Side-chain swaps in a minibinder against an archaeal anthranilate phosphoribosyltransferase

The target was anthranilate phosphoribosyltransferase protein from Archaea.

Target sequence: MTRAYVMLNCELGAEADVAEKLRGTDGVVDVFETIGAHDMMVVLEADNFEKAREAVTWGIQRLEKVRSTATLIRKD

Starting binder sequence: MKRYKVFIFDPDGDVELVDALVAMDDDSADIEYDGRTLHGTAVPDRPGVYRARNADGEDLLVKVVARVEQ

Predicted starting complex, target first:
């Protein structure tokens, strides 16, 4: 299992809708508000590094009203 | 000290998200997690990011990302 941490910003006012969609997304294990430059963080688990990258791209970065992301993928 | 979710970046370039007790200001932070204590110096122009050294003398970066509501 590989963990990925995705910090993201949303369109103003879309935070709750985006968080709800993210919590319903396969592989997402936590969503919480963050301090600093980003609106929230997503904790995602996948089978391996390549699957984690795919989940970030297709499950998170493509969501409507997500404006930017910064992704960290944990090494074992 | 208050509880935060914190990224720990070790010298091998790996990253871990931990729950830690943190006391911080613009210049420095004290971080306690997993029985360890770190003192970090603020990285210029990187809010919430601190450079610290562990007990083995290894350089770490710490990024404070969220307050834990408890």
């Amino acid at each position: 299992m590989t963990r990925a941490y995705v910090m993201l910003n949303c369109e103003l006012g879309a935070e709750a809708d985006v968080a709800e969609k993210l919590r319903g997304t396969d592989g997402v294990v936590d969503v919480f508000e963050t301090i600093g430059a980003h609106d929230m963080m997503v904790v995602l688990e996948a089978d391996n590094f390549e699957k984690a990258r795919e989940a970030v791209t297709w499950g998170i970065q493509r969501l409507e009203k997500v404006r930017s992301t910064a992704t960290l993928i944990r090494k074992d | 000290m208050k509880r935060y979710k914190v990224f720990i970046f070790d010298p091998d370039g790996d990253v871990e998200l931990v729950d830690a007790l943190v006391a911080m200001d613009d210049d420095s932070a004290d971080i306690e997690y997993d029985g360890r204590t770190l003192h970090g110096t603020a990285v210029p122009d990187r809010p919430g990011v601190y450079r610290a050294r562990n007990a083995d003398g290894e350089d770490l970066l710490v990024k404070v990302v969220a307050r834990v509501e408890q």

All structures and outcomes below were computed, and none was measured in an assay.

(1) The predicted affinity conferred by swapping binder Phe7 to Pro and Ala66 to Asn trailed that of the starting design. Neither binder had a reliable pose, so contacts could not explain the decline. Both positions lie in strands, which proline generally disrupts.

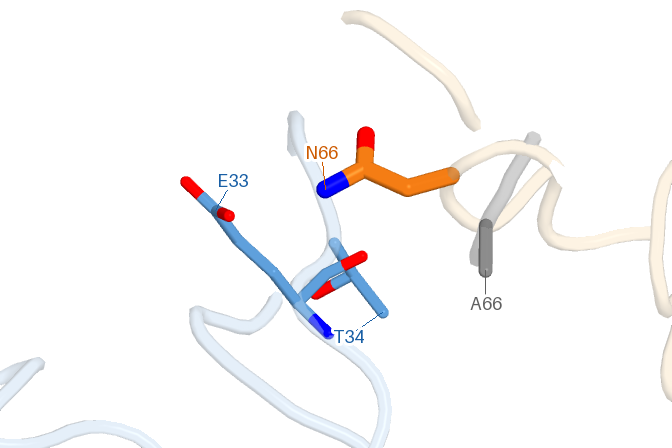
Ala66 to Asn near target Glu33 and Thr34, with the old binder overlaid on the new pose (old side chain gray, new orange, target residues blue). Throughout, dashed lines are the polar contacts of just the one model drawn; the description keeps to bonds found in a majority of the models.

(2) With Asp14 to Glu and Ala66 to Val, the binder's modelled hold on the target was weaker. Both swaps enlarged strand residues while preserving their chemical character, and the placement remained uncertain.

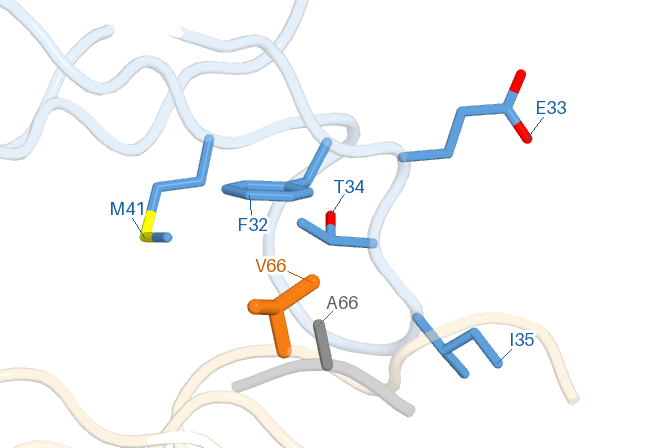
Ala66 to Val with target Phe32, Glu33, Thr34, Ile35 and Met41.

(3) Phe7 to Tyr with Glu16 to Ile was predicted to be unfavorable for binding. The mutant kept an aromatic ring in the first strand and removed a charge from the second, but still yielded no dependable contacts.

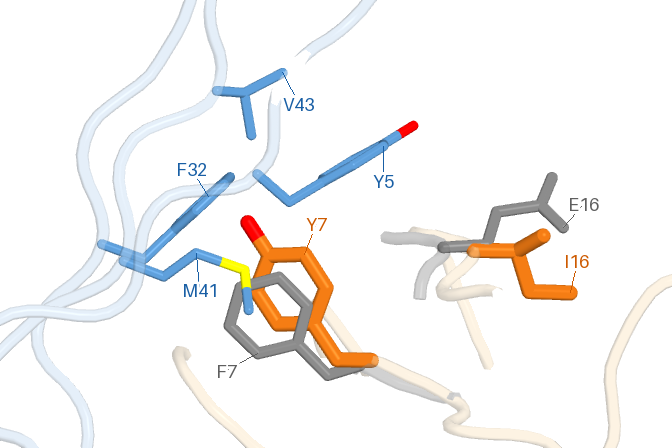
Phe7 to Tyr and Glu16 to Ile near target Tyr5, Phe32, Met41 and Val43, with the old binder overlaid on the new pose.

(4) Computed affinity for Asp12 to Glu with Ala66 to Lys was compromised. Lengthening an acidic loop residue and adding a positive charge to the sixth strand left the pose unresolved.

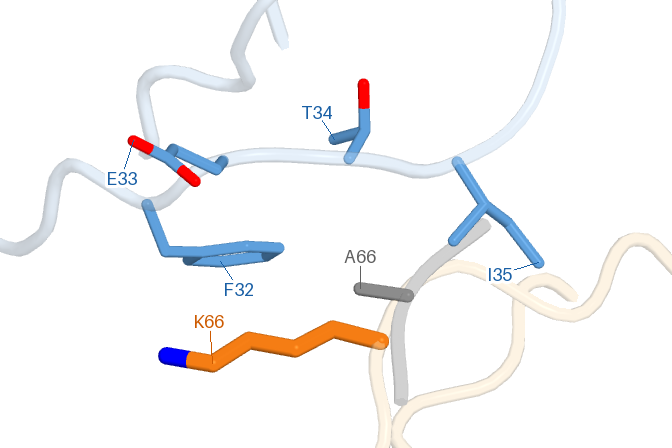
Ala66 to Lys with target Phe32, Glu33, Thr34 and Ile35.

(5) The predicted affinity conferred by Val65 to Ala and Arg67 to Lys, both in the sixth strand, fell below that of the starting design. Again no trustworthy interface emerged to explain why, and the starting sequence remained the best design so far.

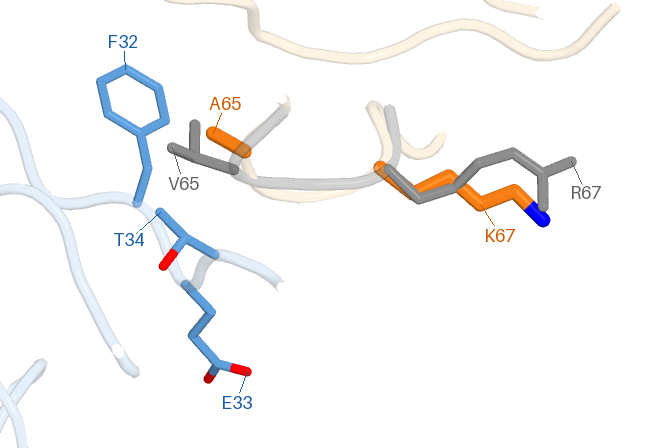
Val65 to Ala and Arg67 to Lys near target Phe32, Glu33 and Thr34, with the old binder overlaid on the new pose.

(6) In the mutant combining Phe7 to Ile and Phe9 to Met, the modelled hold was stronger. A defined pose appeared, with binder Ile7 against target Tyr5 and Met41, and binder Met9 against target Leu72. Aliphatic side chains on the first strand may fit this hydrophobic sheet surface better than rigid rings, although the swaps were not tested separately. Both were carried forward.

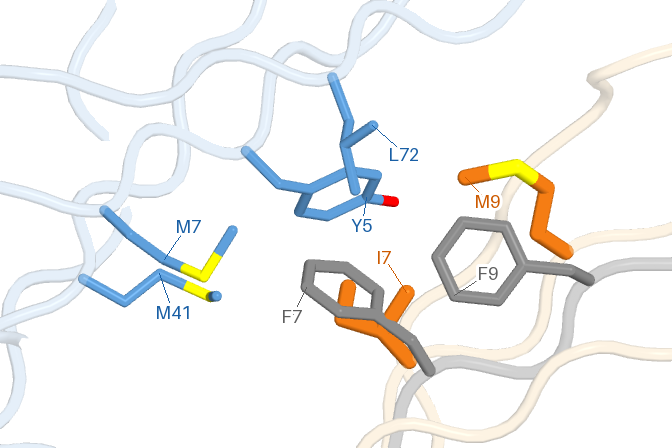
Phe7 to Ile and Phe9 to Met with target Tyr5, Met7, Met41 and Leu72.

(7) Leu17 to Pro with Lys63 to Phe was predicted to be highly unfavorable relative to the best design so far. Binder Leu17 had rested on target Tyr5, Phe32 and Met41, and binder Lys63 on target Met7, but the mutant had no reliable pose. Proline may have distorted the second strand while removing leucine's packing, and Phe63 may also have contributed.

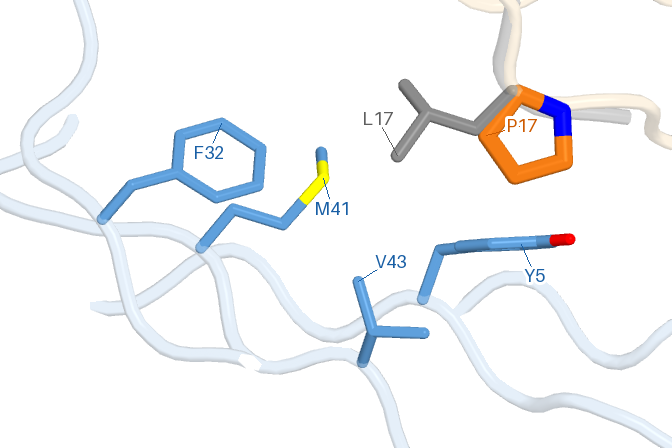
Leu17 to Pro near target Tyr5, Phe32, Met41 and Val43, with the mutant overlaid on the earlier pose.

(8) Computed affinity for Lys5 to Met with Glu16 to Arg was severely compromised. Binder Lys5 had lain against target Phe32, while binder Glu16 only grazed target Tyr5. The placement became uncertain, perhaps because position 5 lost its positive charge near target Asp30, or because position 16 reversed its charge.

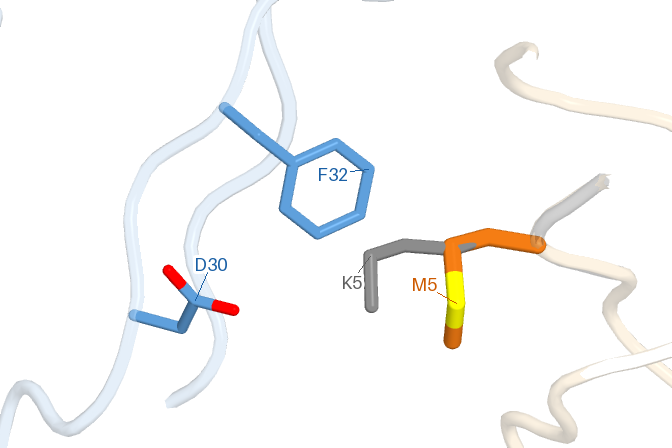
Lys5 to Met near target Asp30 and Phe32, with the mutant overlaid on the earlier pose.

(9) The predicted affinity conferred by Asp12 to Val and Val65 to Asp lagged far behind that of the best design so far. Binder Asp12 had only brushed target Lys75, whereas binder Val65 had packed against target Met41 and formed a backbone-to-backbone hydrogen bond with target Ile35. Burying a carboxylate there would be costly, which could explain why no clear pose remained.

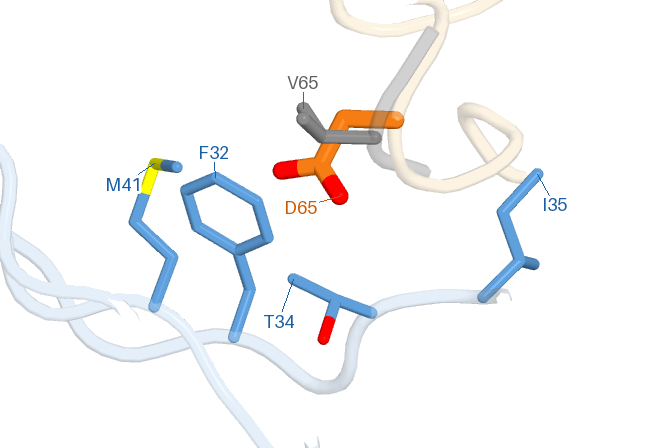
Val65 to Asp near target Phe32, Thr34, Ile35 and Met41, with the mutant overlaid on the earlier pose.

(10) With Val15 to Tyr and Ala66 to Phe, the modelled hold was much weaker. Binder Val15 had nestled among target Tyr5, Leu72 and Arg74, and binder Ala66 had met target Phe32. Either new ring could have crowded these sites, and the binder could no longer be placed with confidence.

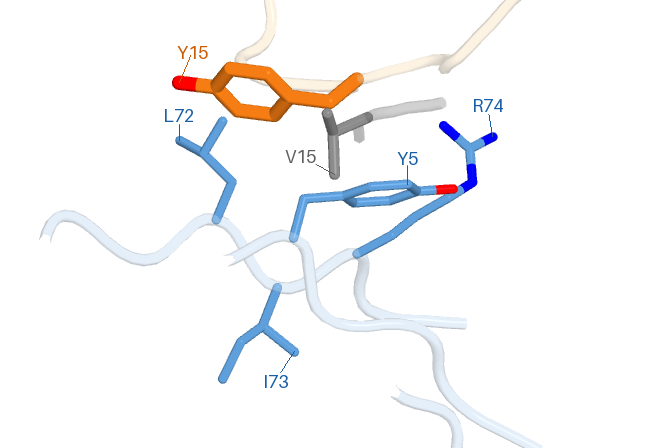
Val15 to Tyr with target Tyr5, Leu72, Ile73 and Arg74.

(11) Lys5 to Arg with Val49 to Thr was predicted to be favorable for binding. Binder Arg5 retained lysine's contact with target Phe32 and added a salt bridge to target Asp30, consistent with arginine's longer reach. Binder position 49, in the fifth strand, made no persistent target contact before or after. The salt bridge was therefore the likelier cause, though it was not isolated. Both swaps were kept.

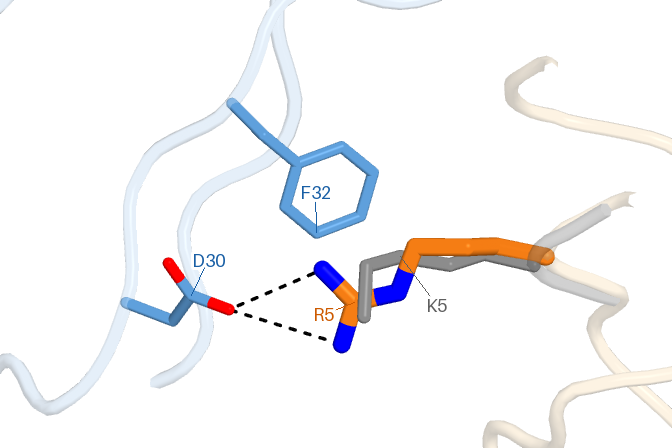
Lys5 to Arg with target Asp30 and Phe32.

(12) Computed affinity for Arg5 to Tyr with Ile7 to Phe was sharply compromised, and the pose became unreliable. Tyrosine could not reproduce the salt bridge from binder Arg5 to target Asp30. Phenylalanine also restored the starting ring where binder Ile7 had fitted against target Tyr5 and Met41, so either swap could have been responsible.

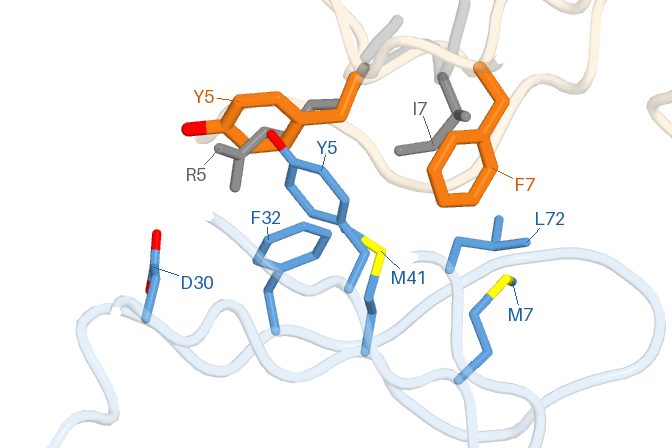
Ile7 to Phe and Arg5 to Tyr with target Tyr5, Met7, Asp30, Phe32, Met41 and Leu72.

(13) The predicted affinity conferred by Ile7 to Phe and Leu17 to Ile fell well short of that of the best design so far. The original binder residues had both contacted target Tyr5 and Met41, with Leu17 also reaching target Phe32. Both positions stayed hydrophobic, yet no settled pose survived, suggesting that this patch was sensitive to shape.

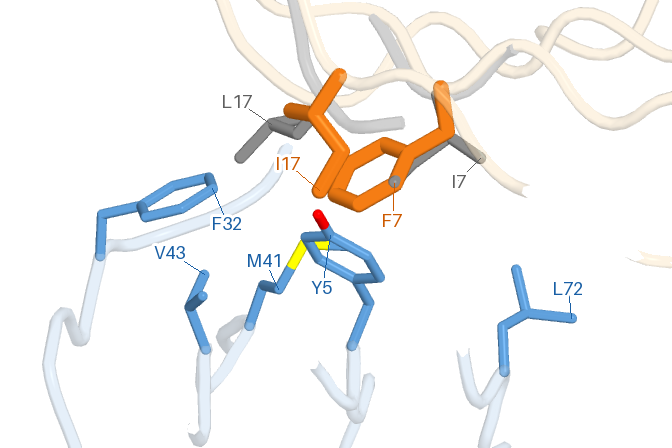
Ile7 to Phe and Leu17 to Ile near target Tyr5, Phe32, Met41, Val43 and Leu72, with the mutant overlaid on the earlier pose.

(14) In the mutant combining Leu17 to Ile and Val64 to Thr, the modelled hold was far weaker and the placement uncertain. Binder Val64 had made only marginal contact with target Ile35, so suspicion fell on the swap shared with the previous mutant. Isoleucine branches nearer the backbone than leucine and may not cover target Tyr5, Phe32 and Met41 as well.

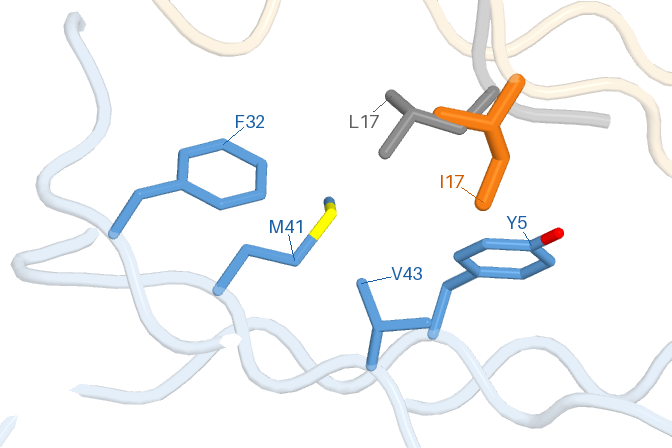
Leu17 to Ile near target Tyr5, Phe32, Met41 and Val43, with the mutant overlaid on the earlier pose.

(15) Asp12 to Asn with Val65 to Asn was predicted to be strongly unfavorable, and no dependable pose was found. Binder Asp12 had been peripheral, but binder Val65 had contacted target Phe32 and Met41 alongside its backbone bond to target Ile35. Alanine, aspartate and asparagine at position 65 had now all accompanied declines, suggesting a need for nonpolar bulk, although each came with another swap.

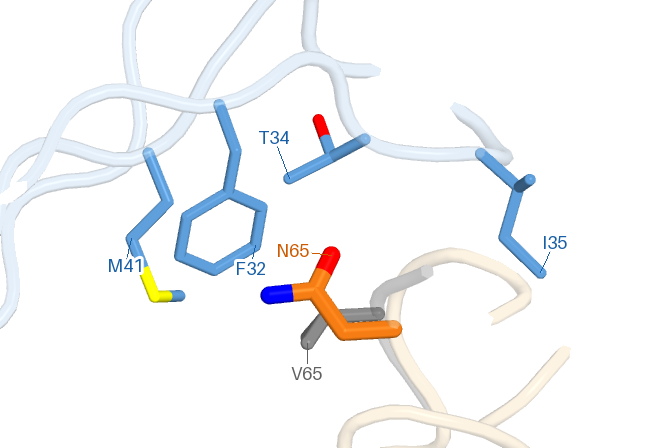
Val65 to Asn near target Phe32, Thr34, Ile35 and Met41, with the mutant overlaid on the earlier pose.

(16) Computed affinity for Ile7 to Thr with Val64 to Gln was greatly compromised, and the interface was no longer well defined. Threonine kept isoleucine's branching but offered less nonpolar surface to target Tyr5 and Met41. A cost from changing binder Val64, at the fringe near target Ile35, could not be excluded.

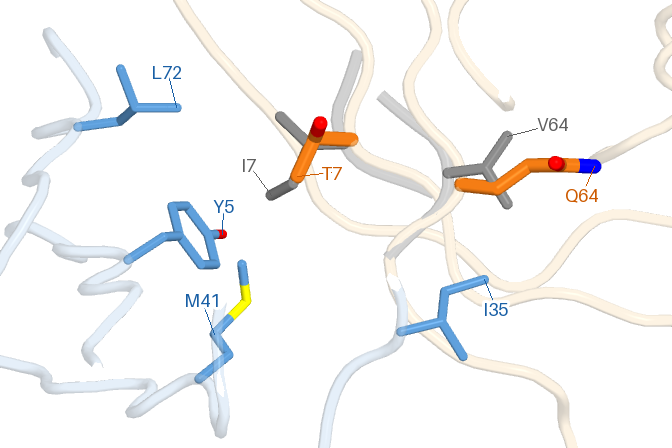
Ile7 to Thr and Val64 to Gln with target Tyr5, Ile35, Met41 and Leu72.

(17) The predicted affinity conferred by Gly13 to Glu and Glu16 to Tyr, both in the second strand, far exceeded that of the best design so far. Binder Gly13 had only skimmed target Ile73, Arg74 and Lys75, whereas Glu13 hydrogen-bonded to target Arg74 through its own backbone. Binder Tyr16 kept glutamate's light contact with target Tyr5 and also brushed target Arg74.

The neighboring binder residues gained contacts as well. Asp14 packed against target Arg74 and hydrogen-bonded to the backbone of target Lys75, and the backbone of Val15 bonded to target Arg74. Replacing a flexible glycine may have steadied the strand against this basic loop, but neither swap was tested alone. Both were kept.

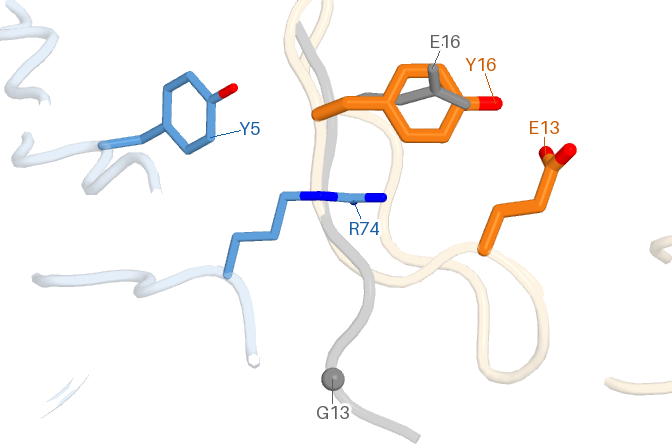
Gly13 to Glu and Glu16 to Tyr near target Tyr5 and Arg74, with the old binder overlaid on the new pose.

The last mutant was the best overall, with a confidently modelled interface and predicted binding far better than at the start. It carried Lys5 to Arg, Phe7 to Ile, Phe9 to Met, Gly13 to Glu, Glu16 to Tyr and Val49 to Thr.

Final binder sequence: MKRYRVIIMDPDEDVYLVDALVAMDDDSADIEYDGRTLHGTAVPDRPGTYRARNADGEDLLVKVVARVEQ

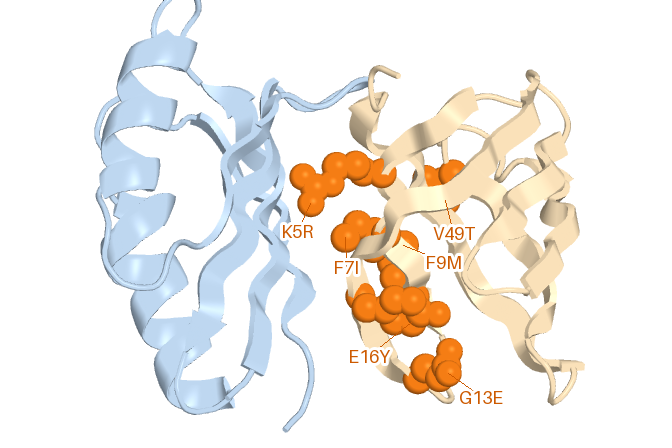
The final complex, with the target pale blue, the binder pale orange and side chains that differ from the start as orange spheres.

Because every mutant paired two swaps, preferences at single positions were inferred. The predictions favored closely fitting aliphatic side chains over the target's hydrophobic sheet: binder Ile7 on target Tyr5 and Met41, Met9 on target Leu72, Val15 on target Tyr5 and Leu72, and Leu17 on target Tyr5 and Phe32. On the binder's sixth strand, they favored Val65 against target Phe32 and Met41, with its backbone bonded to target Ile35, and a small Ala66 against target Phe32, while Lys63 lay on target Met7.

Polar contacts flanked this core. The predictions favored a long basic side chain, binder Arg5, at target Asp30, and the binder's Glu13, Asp14 and Val15 stretch hydrogen-bonded to target Arg74 and Lys75. They argued against aromatic rings at binder positions 7, 15 and 66, proline in contacting strands, polar residues at 7 and 65, isoleucine at 17, and loss of the positive charge at 5.